Editing a nanobody against a DUF3783 protein

The target was a DUF3783 domain-containing protein from Clostridiaceae.

Target sequence: MSRRSIIVFGFNDVEKSKLKAIANKYRSETIIIENNMMNLKMEEIVHGLKLNKSMIEGKKENLINEKVILFNDFKEEDLNKIIGDIRVCKDLNCILAVVTPTSINWTFEYLVYHLIEEREWFKNNNQ

Starting nanobody, numbered sequentially along the chain: DVQLVESGGGLVQPGGSLRLSCAASESFVGGFIMAWYRQGPGEQRELVAVILRSGSTNYADSVKGRFTISRDNAKNMVYLLMSNLRPEDTAVYYCNRLGHEPWGQGTQVTVSS

Predicted structure:
């Protein structure tokens, strides 16, 4: 059976605990992205590949200063519900997006910059 | 098949400047978010600068204020202007589509007193 997941980046420990509790309501895994995982493909992330210990070690400078939640393998009804639950928590304001057949092939950092670009486009083209 | 060719590296003294260039074999640059990475001796590649299709840019804190990424979509080029160079900037520099193939051979920058 495919496992649904939320992929989260940029949250503190308290916020991560809230997200794990919310995700558990939907039988969803919570995958935490650390700075040394920015170059991983979304395909590697969502399939639960265990990271090599050397990939976890070492300092990596992170250019992204955003909170992000990505949803993988949620059906529309549950997606709307979990987004609602997240938005009740005001301190969880963030970029929300779904992993798609296109973005599954992207690195995490590319996907996040793509989402930032889309947000900028919408701001510039909305009345 | 797109190829990326980096150039403009060299030996420079601390405080010096270099401009790196990245040529793509086709109209590749304008279709993507582009970046510069660097890899120092014994290190993993690290992201240095990003330029969005809109022209918006982002930089690693270690280079902010010293490096400028730019693009010329008509010439299919990406640039990295480096100023006030430091020994810790010594690395092979790569332009890339944020971790996706293709990778070029890179261009060596050596900052030595």
């Amino acid at each position: 059976m495919s496992r649904r997941s939320i992929i989260v980046f940029g949250f503190n420990d308290v916020e991560k605990s809230k997200l794990k509790a919310i995700a558990n309501k939907y039988r969803s895994e919570t995958i935490i992205i650390e700075n040394n995982m920015m170059n991983l493909k979304m395909e590697e992330i969502v399939h639960g590949l265990k990271l090599n210990k050397s990939m976890i070690e070492g300092k990596k400078e992170n250019l992204i200063n955003e909170k992000v939640i990505l949803f993988n393998d949620f059906k529309e009804e549950d997606l709307n519900k979990i987004i609602g639950d997240i938005r009740v928590c005001k301190d969880l304001n963030c970029i929300l997006a779904v992993v798609t057949p296109t973005s599954i092939n992207w690195t995490f950092e590319y996907l996040v910059y793509h989402l930032i670009e889309e947000r900028e486009w919408f701001k510039n083209n909305n009345q | 098949d797109v190829q990326l060719v980096e150039s403009g590296g060299g030996l420079v003294q601390p405080g010096g400047s270099l401009r790196l260039s990245c040529a793509a074999s086709e109209s590749f640059v304008g279709g993507f978010i582009m970046a510069w990475y660097r890899q120092g001796p014994g290190e993993q590649r690290e992201l240095v600068a990003v330029i969005l299709r809109s022209g918006s840019t982002n930089y690693a804190d270690s280079v902010k204020g010293r490096f400028t990424i730019s693009r010329d979509n008509a010439k299919n080029m990406v640039y990295l202007l480096m100023s006030n160079l430091r020994p810790e900037d010594t690395a092979v520099y790569y332009c890339n589509r944020l971790g996706h193939e293709p990778w070029g051979q890179g261009t060596q920058v050596t900052v030595s007193s």

All structures and binding effects here are model predictions, and experiments might show otherwise.

1. We began with the starting nanobody as the template. Editing it with Leu52→Ala and Asn58→Tyr, both in CDR2, was predicted to diminish binding sharply. Leu52 had rested against the target's Tyr113 and Glu117, while Asn58 had hydrogen-bonded to that same tyrosine and the backbone of target Leu63. The candidate could not be placed reliably on the target, so the effects of shrinking one side chain and enlarging the other remained tangled.

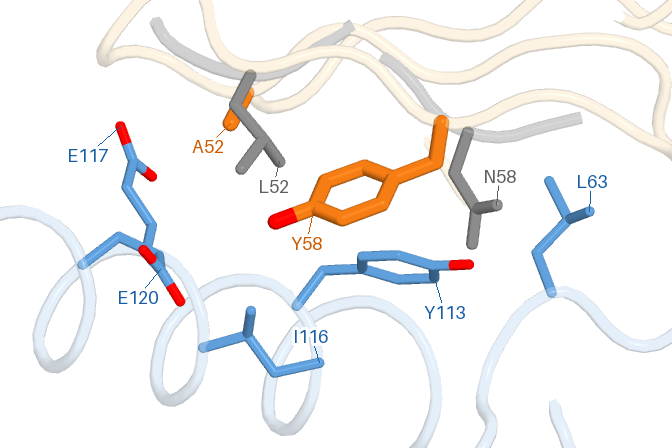
Leu52→Ala and Asn58→Tyr near target Leu63, Tyr113 and Glu117, with old side chains gray, new ones orange and target residues blue. Dashes in these pictures mark polar contacts in a single prediction; only those that persist from model to model count as bonds in the text.

2. Next came Ser54→Ala with Asn58→Leu, for which a large drop in binding was predicted. Ser54 had only grazed the target's Glu117 and Glu120, but Asn58 had linked the target's Leu63 and Tyr113. No dependable pose emerged. Neither new side chain can form hydrogen bonds, which may have mattered.

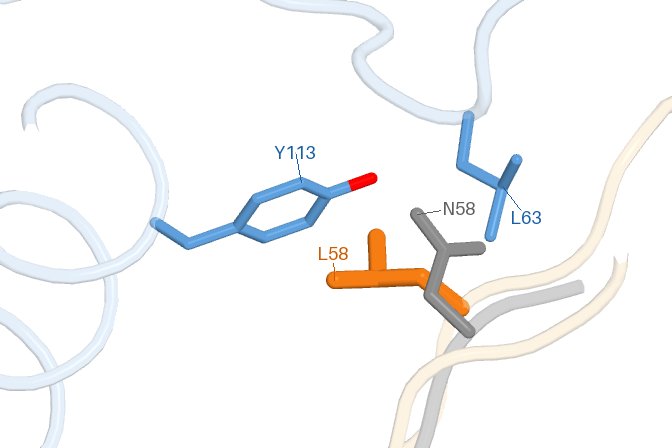
Asn58→Leu beside target Leu63 and Tyr113.

3. Arg53→Asn in CDR2 and Arg97→Leu in CDR3 were together predicted to diminish binding greatly. Arg53 had held the target's Glu117 through a salt bridge, a backbone hydrogen bond and close contact, and Arg97 had leaned on target Tyr110. The candidate's position was uncertain, but giving up positive charge plausibly hurt on a helix so rich in glutamate.

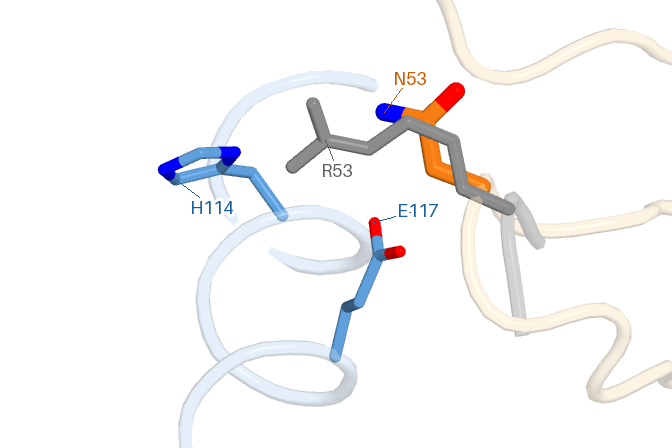
Arg53→Asn beside target His114 and Glu117.

4. With Ser56→Thr in CDR2 and Gly99→Tyr in CDR3, predicted binding diminished. Ser56 had hydrogen-bonded to the target's Glu120, and Gly99 had just brushed target Thr107. Threonine keeps a hydroxyl, whereas tyrosine adds a whole ring where there was no side chain. Crowding was therefore a possibility, though there was no trustworthy pose to confirm it.

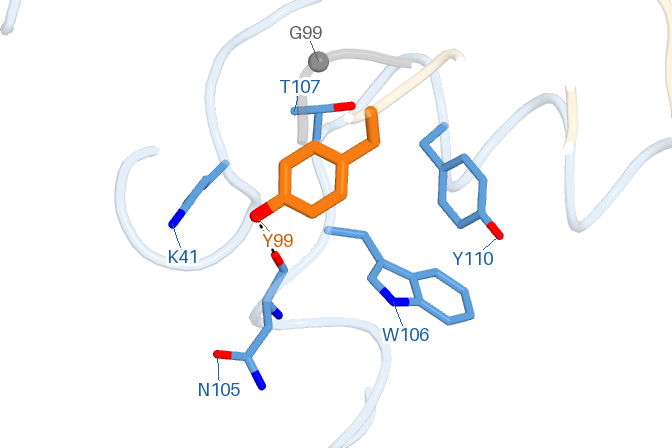
Gly99→Tyr near target Asn105, Trp106, Thr107 and Tyr110.

5. The pair Arg53→Ser and His100→Ile was predicted to diminish binding severely. In CDR3, His100 had nestled among the target's Trp106, Thr107 and Tyr110, hydrogen-bonding to the threonine's backbone. Isoleucine cannot supply that side-chain bond, and serine cannot form Arg53's salt bridge to target Glu117. Either edit might have contributed, and the modelled complex stayed unresolved.

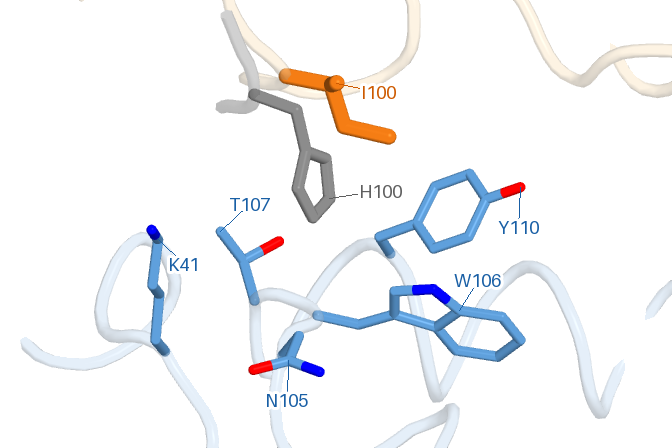
His100→Ile near target Trp106, Thr107 and Tyr110.

6. For Ile33→Pro with His100→Phe, the prediction was far weaker binding. Ile33, in CDR1, had lain along the target's helix, touching Tyr110, Tyr113, His114 and Glu117. Proline constrains the backbone and removes its hydrogen-bond donor, so it may have distorted this patch. With no settled pose, we could not separate that from the phenylalanine's effect.

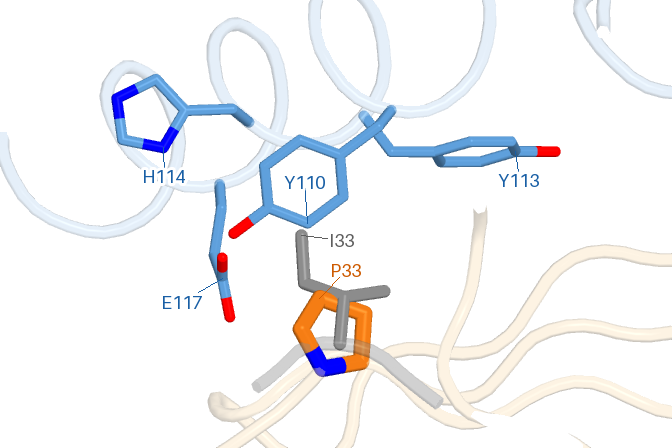
Ile33→Pro facing target Tyr110, Tyr113, His114 and Glu117.

7. Ile33→Leu and Leu98→Tyr were predicted to diminish binding substantially. Leu98, in CDR3, had fitted against the target's Glu109, Tyr110 and Tyr113, with its backbone hydrogen-bonded to target Thr107. Notice that Ile33 had touched the same tyrosines. Moving a branch on one side and adding a ring on the other could have spoiled a close fit, though the new arrangement was unclear.

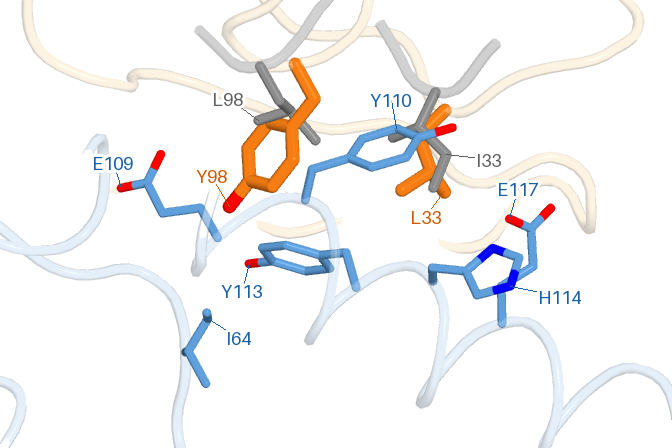
Ile33→Leu and Leu98→Tyr around target Glu109, Tyr110, Tyr113 and His114.

8. Then we had Val50→Met and Leu98→Pro, and predicted binding fell steeply. Val50, in CDR2, had sat against the target's Tyr113, where the longer methionine might not fit. Proline at 98 would lose leucine's reach and could disturb the backbone bond to target Thr107. Both ideas remained inferences, since no convincing complex was obtained.

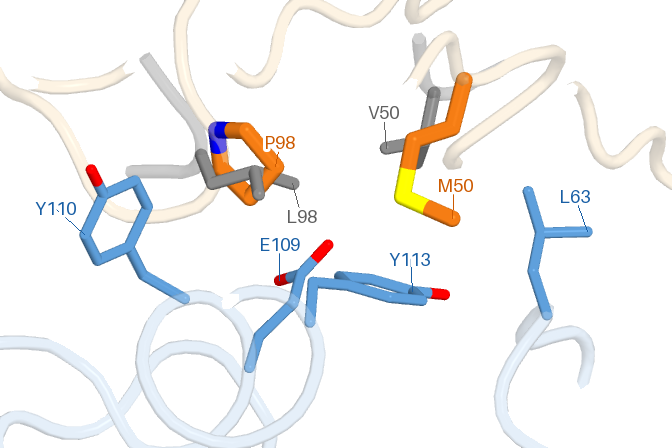
Val50→Met and Leu98→Pro near target Leu63, Glu109, Tyr110 and Tyr113.

9. Asn58→Tyr combined with His100→Leu was predicted to boost binding, and this candidate became the template. Tyr58 traded asparagine's hydrogen bonds for contact with the target's Leu63, Ile64 and Tyr113, a largely nonpolar patch suited to a ring. Leu100 stayed against target Trp106 and Tyr110 but gave up histidine's contacts with Thr107, and the nanobody's Arg97 slipped off target Tyr110.

Better nonpolar contact probably outweighed those losses, though neither edit could take sole credit. Recall that Tyr58 also appeared in candidate 1. Its success here cast suspicion on Leu52→Ala there.

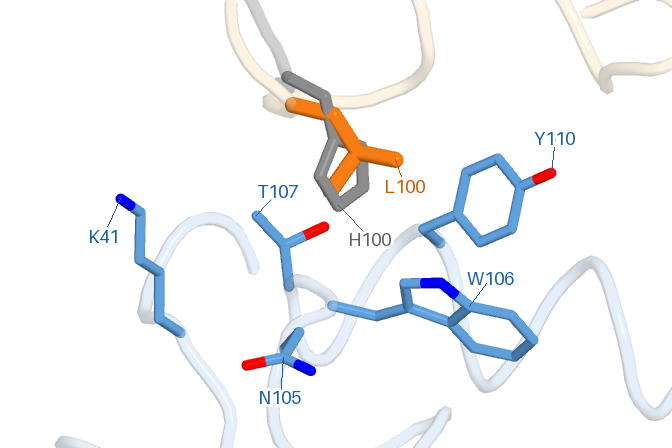
His100→Leu near target Trp106, Thr107 and Tyr110.

10. On this template, Ile33→Thr with Leu52→Gly was predicted to diminish binding heavily. Ile33 had been touching the target's Tyr113 and His114, and Leu52 the target's Tyr113 and Glu117. Both edits removed nonpolar surface around that tyrosine, a likely cost, although the candidate found no reliable placement.

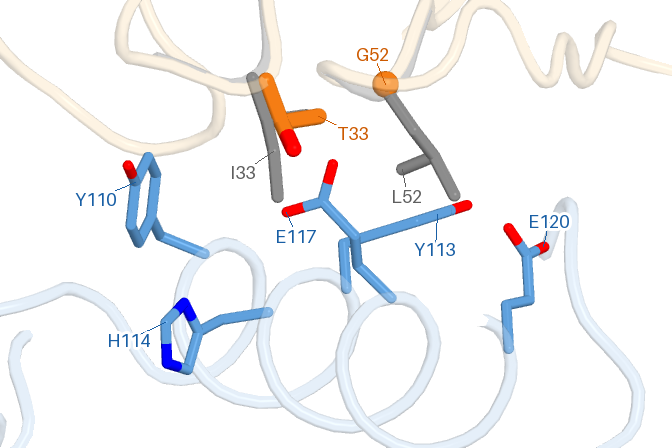
Ile33→Thr and Leu52→Gly near target Tyr113, His114 and Glu117, with the candidate overlaid on the template's pose.

11. Leu52→Pro and Ser54→Asn brought a large predicted loss of binding. In this template, Ser54 hydrogen-bonded to the target's Glu120 and, through backbone, to Glu117. Proline could have bent CDR2 while giving up leucine's contact with target Tyr113, and asparagine could have misaligned the polar contacts. The pose was too uncertain to decide.

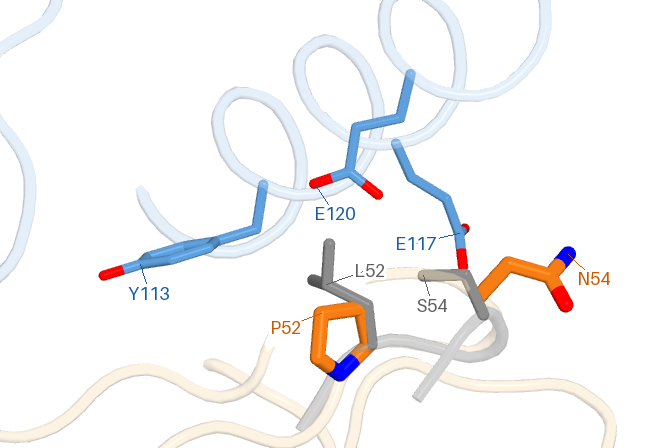
Leu52→Pro and Ser54→Asn near target Tyr113, Glu117 and Glu120, superimposed on the template's pose.

12. With Phe32→Leu in CDR1 and Tyr58→Leu, binding was predicted to diminish drastically. Phe32 had lain against the target's Tyr110, and Tyr58 had spanned the target's Leu63, Ile64 and Tyr113. The complex was poorly defined, but leucine at 58 had now appeared in two much weaker candidates, hinting that hydrophobicity alone was not enough there.

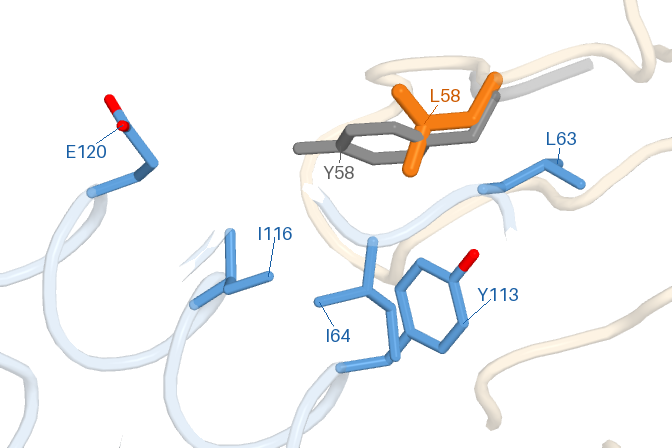
Tyr58→Leu beside target Leu63, Ile64 and Tyr113.

13. Leu52→Val and Tyr59→Phe, both in CDR2, were predicted to diminish binding by a wide margin. Tyr59 had scarcely reached the target's Leu63, so its contacts offered little explanation. Valine is shorter than leucine and may have fallen short of target Tyr113 and Glu117, but no firm pose was available to check.

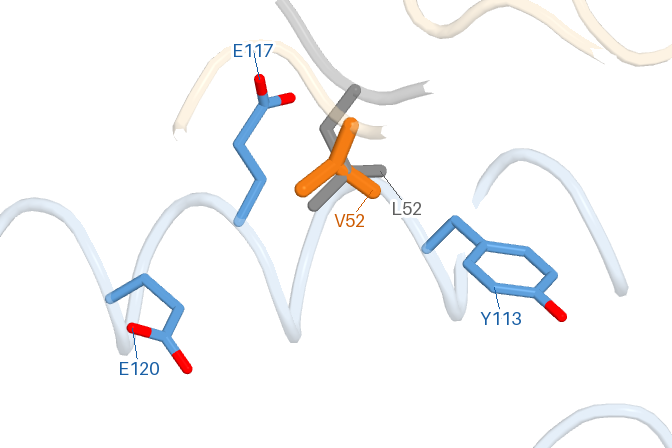
Leu52→Val near target Tyr113, Glu117 and Glu120.

14. For Tyr58→Asp with Leu100→Phe, the prediction was diminished binding. Asp58 still touched the target's Leu63 and Tyr113, and even hydrogen-bonded to the tyrosine, but it no longer reached Ile64. Phe100 kept no consistent contact, where leucine had met target Trp106 and Tyr110. The nanobody's Leu98 also lost its backbone bond to target Thr107. Gaining a hydrogen bond apparently did not repay these losses.

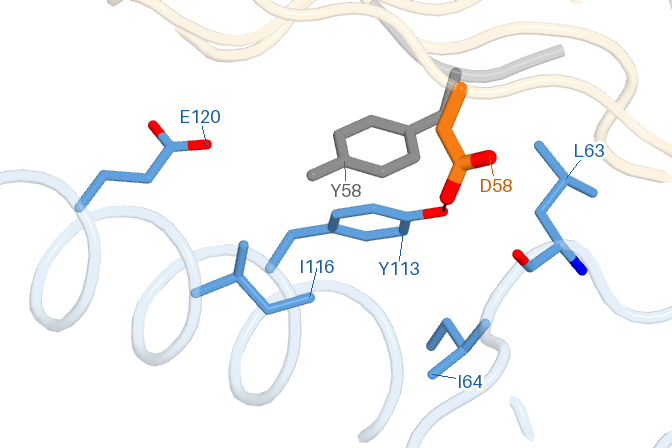
Tyr58→Asp beside target Leu63, Ile64 and Tyr113.

15. Predicted binding diminished greatly with Leu52→Ile and Leu98→Arg. Isoleucine matches leucine in size but branches earlier, which might alter the fit against the target's Tyr113 and Glu117. Arginine could in principle pair with target Glu109, yet it put a long, charged chain where leucine had met target Tyr110 and Tyr113. No credible pose showed either interaction.

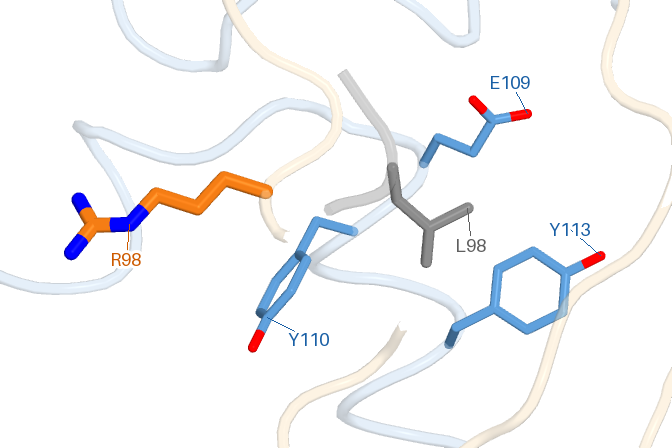
Leu98→Arg near target Glu109, Tyr110 and Tyr113, with the candidate placed on the template's pose.

16. Phe32→Leu paired with Leu100→Tyr was predicted to diminish binding. Leu32 failed to keep phenylalanine's contact with the target's Tyr110, and Tyr100 had no steady hold on target Trp106 or Tyr110. The nanobody also lost hydrogen bonds from Tyr37 to target Glu109 and from Leu98's backbone to target Thr107. That last loss echoed candidate 14, suggesting that a six-membered ring at 100 unsettled CDR3.

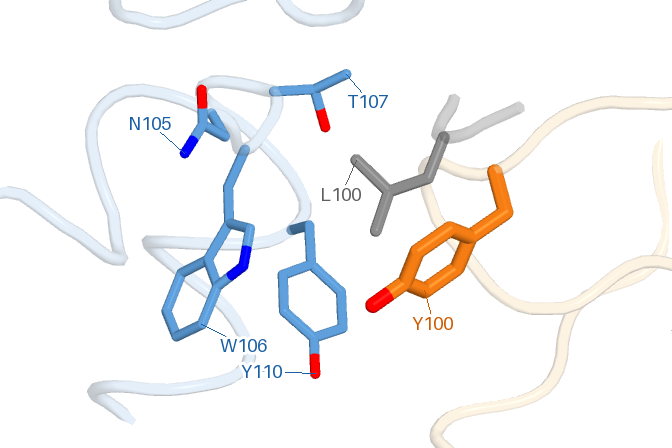
Leu100→Tyr near target Trp106, Thr107 and Tyr110.

17. Val29→Ile and Gly31→Asn, both in CDR1, were predicted to boost binding, and both were carried forward. Position 29 made no lasting contact with the target before or after, and position 31 only skimmed target Tyr110 in either form. Their own contacts did not explain the gain, though an effect on the loop's shape was conceivable.

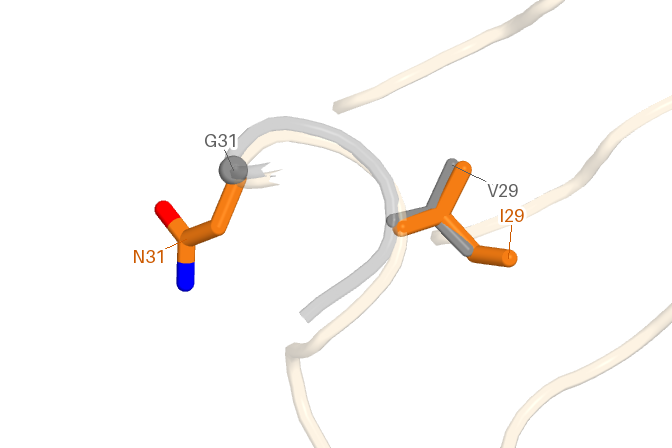
Val29→Ile and Gly31→Asn, with no target residue close enough to be drawn.

Candidate 17 was the best overall, carrying Val29→Ile, Gly31→Asn, Asn58→Tyr and His100→Leu. It was predicted to bind far better than the starting nanobody, with moderate confidence in the modelled interface.

Final sequence: DVQLVESGGGLVQPGGSLRLSCAASESFIGNFIMAWYRQGPGEQRELVAVILRSGSTYYADSVKGRFTISRDNAKNMVYLLMSNLRPEDTAVYYCNRLGLEPWGQGTQVTVSS

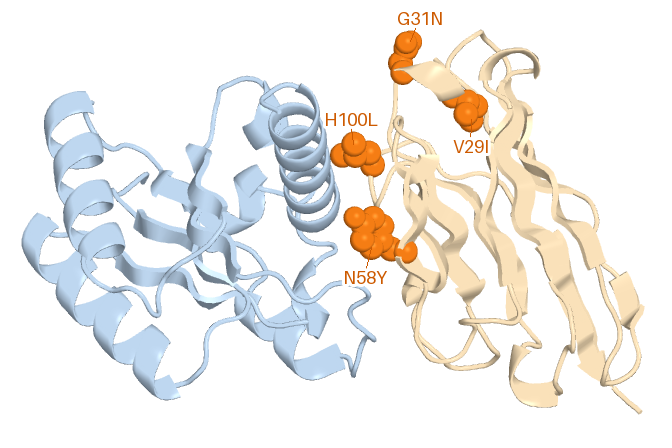
The final complex, with the target pale blue, the nanobody pale orange and side chains that differ from the start as orange spheres.

So what did this target want? The predictions favored closely fitting nonpolar side chains around its Tyr110 and Tyr113, supplied by the nanobody's Ile33, Val50, Leu52 and Leu98. They favored tyrosine at 58, reaching target Leu63, Ile64 and Tyr113, together with leucine at 100, against target Trp106, Thr107 and Tyr110. In the final model, the nanobody's Arg97 was also back against target Tyr110.

The acidic side of the site was met by polar partners: the nanobody's Arg53 for target Glu117, Ser54 and Ser56 for Glu120, and framework Tyr37 for Glu109. The framework, which was never edited, also held the target's stretch from Glu57 to Leu63 through Gln44, Arg45, Leu47 and residues 60 to 62.

The predictions argued against replacing the nanobody's Leu52, Leu98 or Ile33, even with similar side chains, and against losing Arg53's charge. They also disfavored prolines in the contact patch, leucine or aspartate at 58, and phenylalanine or tyrosine at 100. Since every edit came with a partner, these preferences were firmer for the pairs than for any single residue.